The target is a bacterial addiction module toxin of the RelE/StbE family.

Target sequence: MTAYKFVTTTTFDKEFKKLDKNVQKIIAKYIKSNLINSTNPFLKGKALTANLKGIWRYRIMNYRLLVEIKEEKFIIKALSIGHRREIYNLK

Starting nanobody, numbered sequentially along the chain: EVQLVESGGGLVQAGGSLRLSCAASGFTSRIGASTWYRQAPGKEREWVAAINNLGIINYADSVKGRFTISRDNSKNTVYLQMNSLKPEDTAVYYCNVIITDPSDKTHDYWGQGTQVTVSS

Predicted complex (target, then binder):
């Protein structure tokens, strides 16, 4: 079984570094336990609509992690991390 | 051109230690993820340790507590410290590096491998 590798984008890195250190630790633990070298990253995620092909969302407490899953390369690329309230407030 | 230079393999008695190095050069982008793999004769290649640009680390169950992955960003080098080696750890060890360019595109590179042999 092929394990997925986990990388980040510049946008994710910027958003992640803004989070409180305790929140960073919670999110890092989730990524370590569920995404880094996972053989089935789809199990705990939710695929977004067809207009966002390859884009998945993970719920981590009150935070949302958006990733692109490149199945052909076995890569998970973190796109964004944010509090669910902030997503609703930006509408 | 991107180059990966692996070193540190060799012959060691069971219970011994080795430190593998993977030095990456030839790029101006950042390393997004580094993973050590191994392949024993007649077996499929398997991952053993991974570290990404955030410093998040994971290990395969078979090596937890014995192997430690680390990196030195000033040298673009990833290390695998292997302690308490067992004959079952005998394999060719490969370094894999994913480089992320400024547009966040990813490029996958592999080293040629270094042999680790653990005698009983």

All structures and binding effects here are computed, not measured, and would need confirming by experiment.

## Variant 1: positions 54 and 108

With p.Leu54Lys and p.Asp108Ile, predicted affinity decreases sharply, and no reliable complex emerges. In the parent, CDR2 Leu54 rests against target Thr8, Phe12 and Phe16, while CDR3 Asp108 forms a salt bridge with target Lys5. Lysine brings charge to a largely aromatic patch and isoleucine cannot make the salt bridge, so either could be responsible.

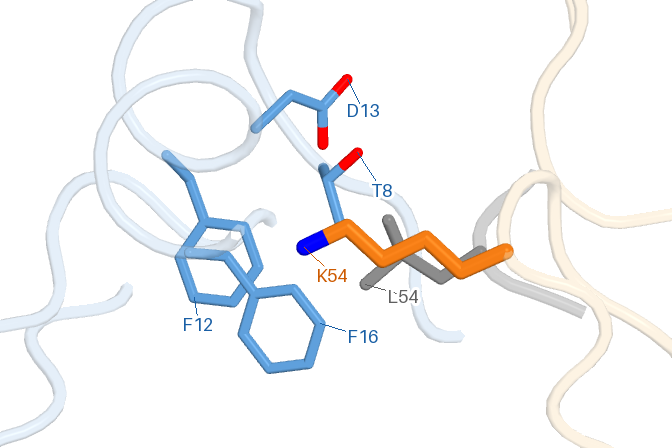
Mutation p.Leu54Lys overlaid on the parent's pose near target Thr8, Phe12, Asp13 and Phe16, with the old side chain gray, the new one orange and target residues blue. The close-ups each come from a single predicted structure, whose polar contacts are dashed; a bond that most other predictions lack is treated as absent in the text.

## Variant 2: positions 30 and 106

The pair p.Arg30Asn and p.Thr106Tyr is expected to give a much weaker binder, with no dependable pose. CDR1 Arg30 hydrogen-bonds to the backbone of target Thr8 and pairs with target Asp13, a job for which asparagine probably lacks the reach and charge. CDR3 Thr106 only grazes the target, though a bulky tyrosine there could also interfere.

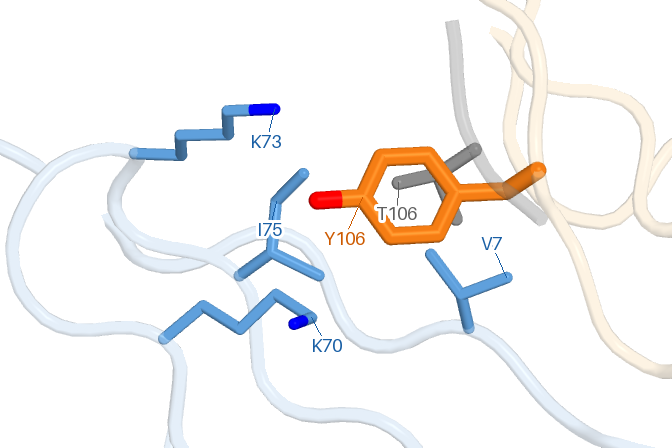
Mutation p.Thr106Tyr near target Val7, Lys70, Lys73 and Ile75.

## Variant 3: positions 52, 53 and 104

Combining p.Asn52Leu, p.Asn53Val and p.Asp104Glu makes the modelled interaction far weaker and leaves its geometry uncertain. In CDR2, Asn52 makes little contact, but Asn53 hydrogen-bonds to target Thr8 and Asp13, which valine's side chain cannot do. CDR3 Asp104 lies against target Thr9 and bonds to the target's Thr10 backbone, an arrangement the longer glutamate may overshoot.

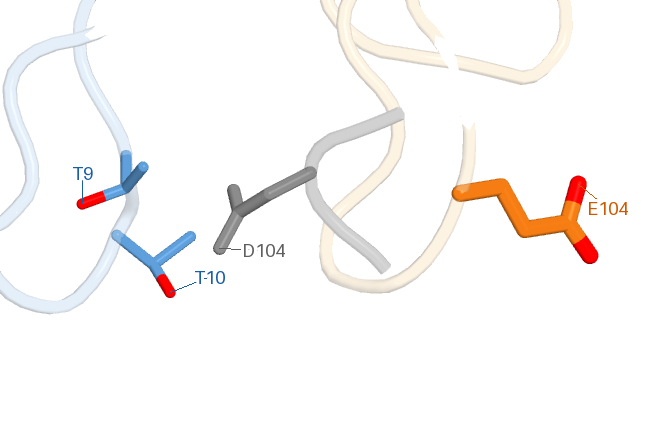
Mutation p.Asp104Glu overlaid on the parent's pose, beside target Thr9 and Thr10.

## Variant 4: positions 52 and 98

The variant carrying p.Asn52Tyr and p.Ile98Val outperforms the parent in silico. Where Asn52 merely brushed target Phe6 and Ile36, tyrosine lies against both, extends to target Lys5 and hydrogen-bonds to the target's Tyr4 backbone. CDR3 Val98 keeps isoleucine's contact with target Val7 but gives up target Lys5 and Ile75.

Elsewhere, framework Tyr37 loses its hydrogen bond to target Lys5, binder Asn53 loses its bond to target Asp13, and binder Leu54 leaves target Thr8. The new aromatic packing plausibly outweighs these losses, though it is not tested alone. Both mutations carry forward.

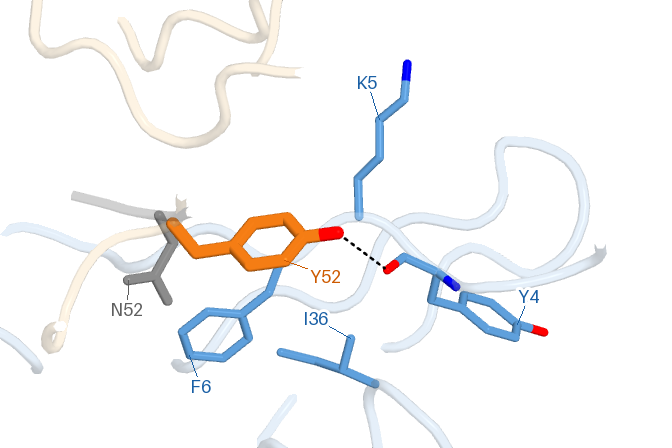
Mutation p.Asn52Tyr with target Tyr4, Lys5, Phe6 and Ile36.

## Variant 5: positions 53 and 100

Predicted affinity increases with p.Asn53Ser and p.Thr100Val. Asn53 hydrogen-bonded to target Thr8; serine bonds to that residue's backbone, nestles along target Phe6, Val7 and Thr8, and makes a main-chain hydrogen bond with Phe6. Its smaller size may let CDR2 approach this strand more closely.

In CDR3, Val100 turns threonine's glancing contact with target Val7 into hydrophobic packing. Binder Leu54 also regains target Thr8, and binder Thr106 settles against target Ile75. This variant becomes the parent.

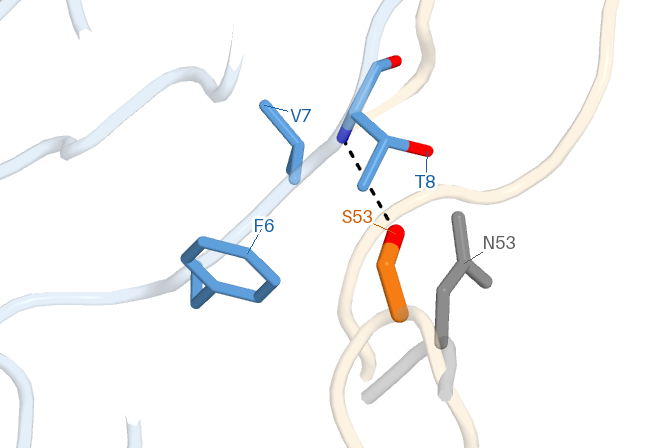
Mutation p.Asn53Ser alongside target Phe6, Val7 and Thr8.

## Variant 6: positions 54, 96 and 108

Together, p.Leu54Asn, p.Asn96Ser and p.Asp108Thr underperform badly in silico, yielding no trustworthy pose. Polar asparagine is likely a poor substitute for Leu54 against target Phe6, Phe12 and Phe16. Meanwhile, both CDR3 partners of target Lys5 change: serine may be too short for Asn96's hydrogen bond, and threonine lacks Asp108's charge.

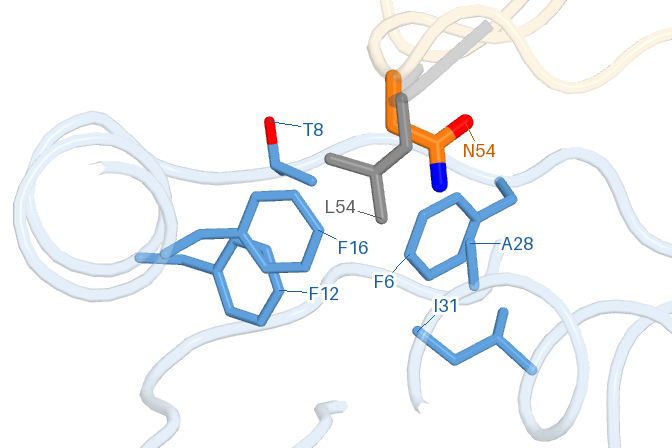
Mutation p.Leu54Asn overlaid on the parent's pose, among target Phe6, Thr8, Phe12 and Phe16.

## Variant 7: positions 30, 33 and 58

The modelled interaction gets much weaker with p.Arg30Lys, p.Ala33Glu and p.Asn58Lys, and the nanobody cannot be placed reliably. Lysine keeps the charge that Arg30 offers target Asp13, but is less versatile at hydrogen bonding. Glutamate may crowd the target strand at Lys5 to Val7, which CDR1 Ala33 only skims. CDR2 Asn58's hydrogen bond to target Asn37 is also at risk.

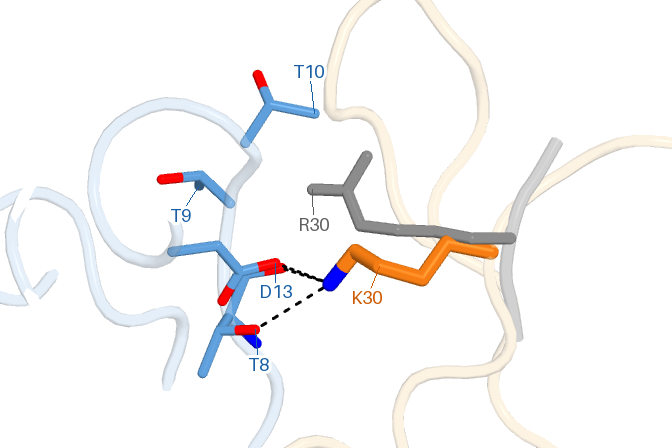
Mutation p.Arg30Lys near target Thr8, Thr9, Thr10 and Asp13.

## Variant 8: positions 30 and 54

Pairing p.Arg30Lys with p.Leu54Phe is expected to produce a weaker binder. Lys30 still engages target Thr8 and Asp13, missing only arginine's bond to target Thr10, so this mutation alone is unlikely to explain variant 7's collapse.

Phe54 keeps target Phe12 and Phe16 but trades target Phe6 and Thr8 for Asp13 and Lys17. Binder Ser53 loses its main-chain bond to target Phe6 and its packing against Phe6 and Val7. The larger ring may be levering CDR2 off the strand.

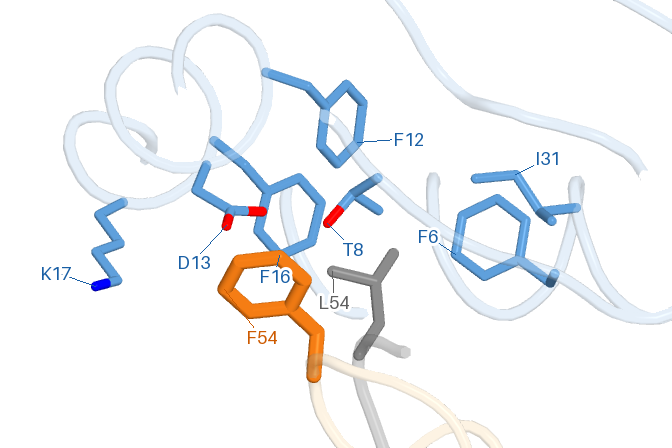
Mutation p.Leu54Phe with target Phe6, Thr8, Phe12, Asp13, Phe16 and Lys17.

## Variant 9: positions 32, 52 and 106

With p.Gly32Phe, p.Tyr52Ile and p.Thr106Ser, predicted affinity drops steeply. The nanobody moves to a different site: its Phe32 meets target Leu48, Leu52, Leu66 and Tyr88, its Ile52 meets target Leu52 and Ile55, and its Ser106 leaves target Ile75 to graze Leu48 and Thr49. CDR1 Gly32 sat near target Phe6 and Val7, where a ring may not fit, and removing Tyr52's ring could further undermine the original pose.

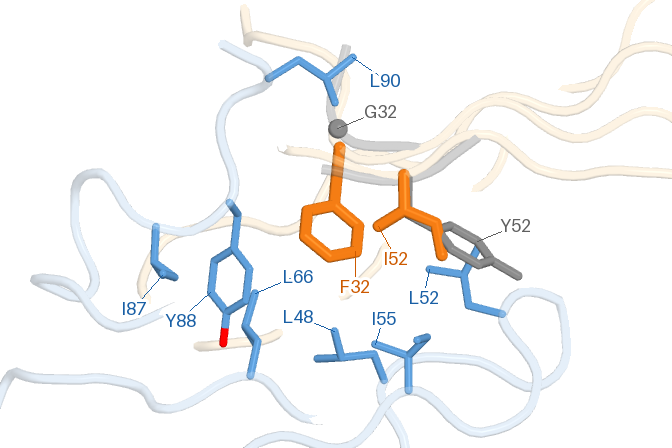
Mutations p.Tyr52Ile and p.Gly32Phe, with the parent overlaid on the new pose, near target Leu48, Leu52, Ile55, Leu66 and Tyr88.

## Variant 10: positions 57 and 105

Introducing p.Ile57Thr and p.Lys105Arg leaves predicted affinity essentially unchanged. CDR2 position 57 bonds to target Lys32 through its backbone, which threonine does equally well. At CDR3 position 105, arginine is as peripheral to target Lys77 as lysine was. The parent is retained.

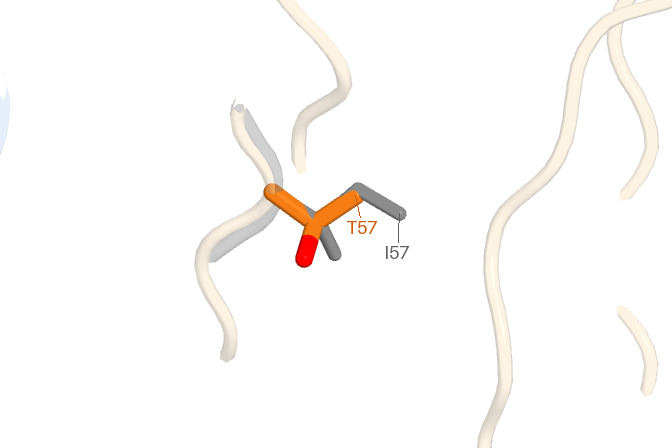
Mutation p.Ile57Thr, with no target residue close enough to be drawn.

## Variant 11: positions 30, 56 and 106

A far weaker binder is expected from p.Arg30Leu, p.Ile56Phe and p.Thr106Ser, which give no convincing complex. Leucine cannot reproduce Arg30's hydrogen bonds or its salt bridge to target Asp13. CDR2 Ile56 fits among target Phe6, Ala28, Ile31, Lys32 and Ile36, where phenylalanine may be too large. Serine also lacks the methyl group that may help Thr106 contact target Ile75.

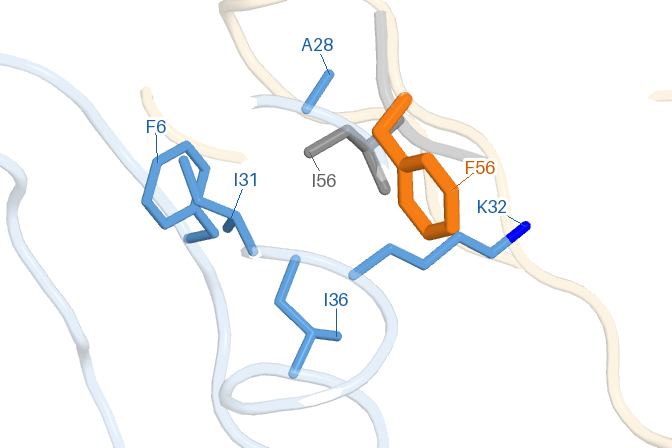
Mutation p.Ile56Phe overlaid on the parent's pose, among target Phe6, Ala28, Ile31, Lys32 and Ile36.

## Variant 12: positions 29, 33 and 105

The modelled interaction gets stronger with p.Ser29Gly, p.Ala33Asn and p.Lys105Arg. Unlike alanine, Asn33 presses against target Lys5 and hydrogen-bonds to the target's Phe6 backbone, although binder Tyr52 loses its bond to target Tyr4. CDR1 position 29 has no lasting contact before or after, and position 105 remains marginal. Asn33 is thus the likeliest contributor, but glycine could affect the loop's shape. All three mutations pass to the new parent.

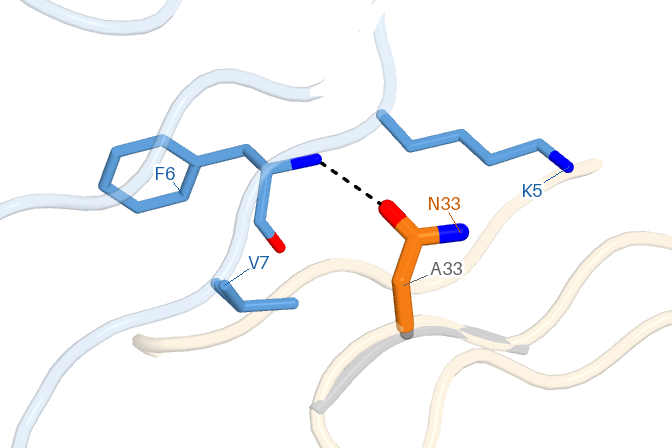
Mutation p.Ala33Asn beside target Lys5, Phe6 and Val7.

## Variant 13: positions 33 and 108

Predicted affinity decreases greatly with p.Asn33Asp and p.Asp108Ser, and no credible pose remains. Aspartate resembles asparagine in shape but cannot donate a hydrogen bond, which may matter at the target's Phe6 backbone. Serine removes Asp108's salt bridge to target Lys5, and the new negative charge at position 33 apparently does not compensate.

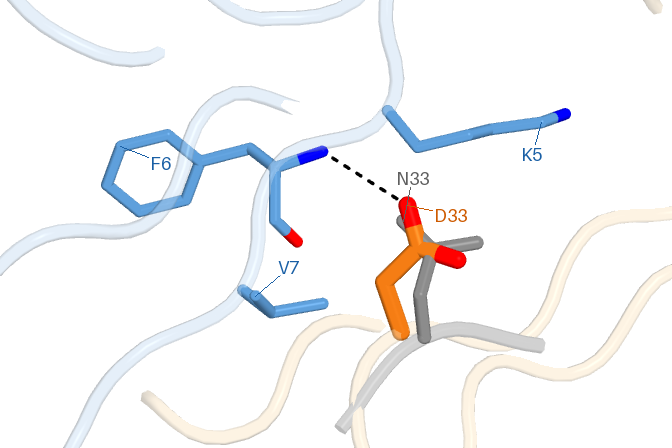
Mutation p.Asn33Asp near target Lys5, Phe6 and Val7.

## Variant 14: positions 30, 58 and 100

The combination of p.Arg30Gly, p.Asn58Gln and p.Val100Ser falls far short of the parent in silico, without a well-defined complex. Glycine removes the side chain that holds target Thr8 and Asp13. Glutamine may misalign Asn58's hydrogen bond to target Asn37, and serine offers target Val7 less nonpolar surface than Val100. Their separate effects are unknown.

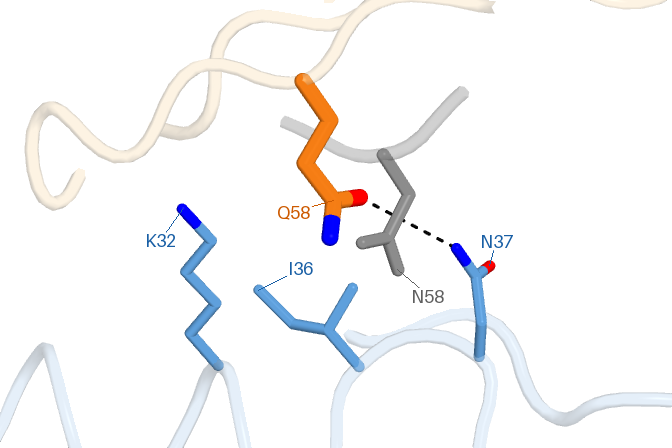
Mutation p.Asn58Gln with target Lys32, Ile36 and Asn37.

## Variant 15: positions 33 and 104

Under p.Asn33Val and p.Asp104Tyr, the modelled interaction becomes much weaker and the pose unreliable. Valine cannot replace Asn33's side-chain bond to the target's Phe6 backbone. Asp104 tucks against target Thr9, hydrogen-bonds to target Thr10 and reaches target Lys77 through its own backbone; tyrosine is probably too bulky for that compact polar arrangement.

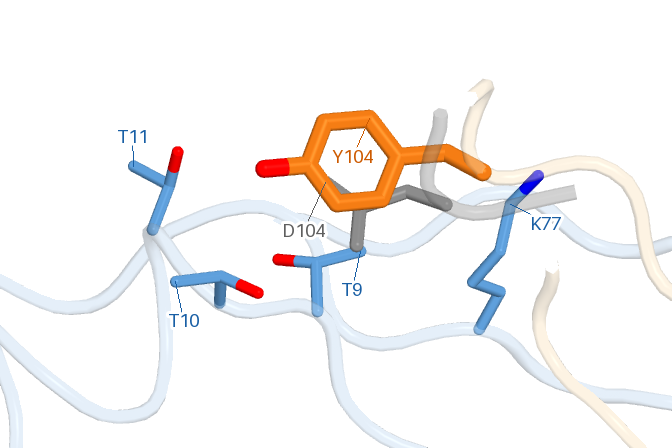
Mutation p.Asp104Tyr near target Thr9, Thr10, Thr11 and Lys77.

## Variant 16: positions 33 and 52

The variant with p.Asn33Tyr and p.Tyr52Gly underperforms in silico. Tyr33 lies against target Lys5 and Phe6 but lacks asparagine's hydrogen bond, while Gly52 gives up tyrosine's contacts with target Lys5, Phe6 and Ile36. Binder Ser53 again loses its main-chain bond to target Phe6 and its packing against Phe6 and Val7. A ring at position 33 seems to replace the one at 52 only in part.

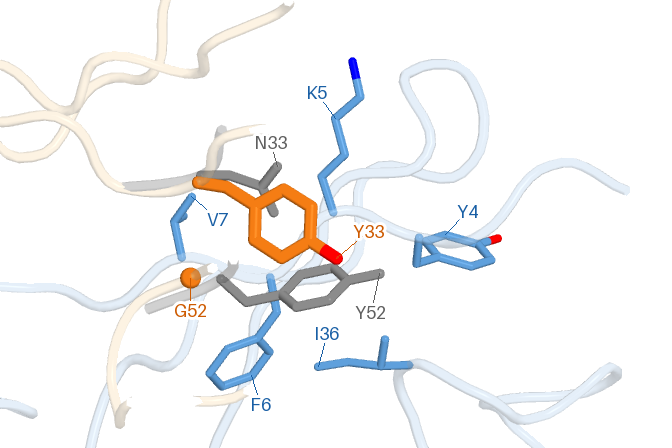
Mutations p.Asn33Tyr and p.Tyr52Gly with target Tyr4, Lys5, Phe6, Val7 and Ile36.

## The resulting design

Variant 12 is the best overall, with a confidently modelled interface and much higher predicted affinity than the starting nanobody. It carries p.Ser29Gly, p.Ala33Asn, p.Asn52Tyr, p.Asn53Ser, p.Ile98Val, p.Thr100Val and p.Lys105Arg.

Final sequence: EVQLVESGGGLVQAGGSLRLSCAASGFTGRIGNSTWYRQAPGKEREWVAAIYSLGIINYADSVKGRFTISRDNSKNTVYLQMNSLKPEDTAVYYCNVVIVDPSDRTHDYWGQGTQVTVSS

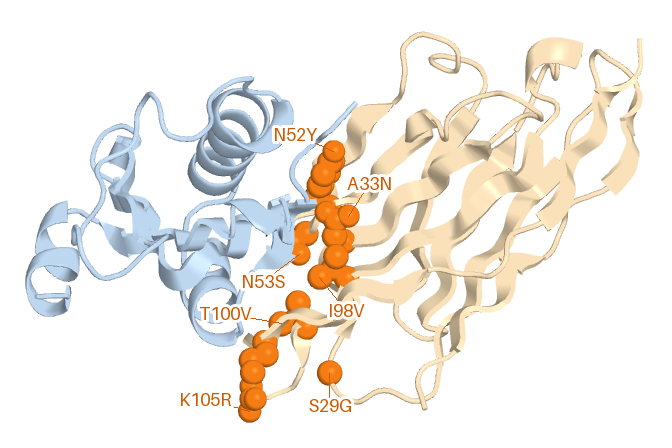
The final complex, with the target pale blue, the binder pale orange and side chains that differ from the start as orange spheres.

## What the predictions favor

The predictions favor a binder that follows the target strand from Lys5 to Thr8 and covers the neighboring helices. Along the strand, they favor a hydrogen-bond donor such as Asn33, an aromatic Tyr52, a small Ser53, and compact hydrophobes at binder positions 98 and 100 facing target Val7. Medium-sized aliphatic side chains suit the helices: Leu54 against target Phe12 and Phe16, and Ile56 against target Ala28, Ile31, Lys32 and Ile36.

The favored polar anchors are binder Arg30 for target Thr8 and Asp13, Asn96 and Asp108 for target Lys5, Asp104 for target Thr10, and Asn58 for target Asn37. Binder positions 57 and 105 appear tolerant of the substitutions tried.

The predictions disfavor removing the charge at binder positions 30 or 108, making 54 polar, enlarging 32, 54, 56 or 104, and losing the ring at 52. Every variant combines mutations, so these preferences for individual positions remain inferences.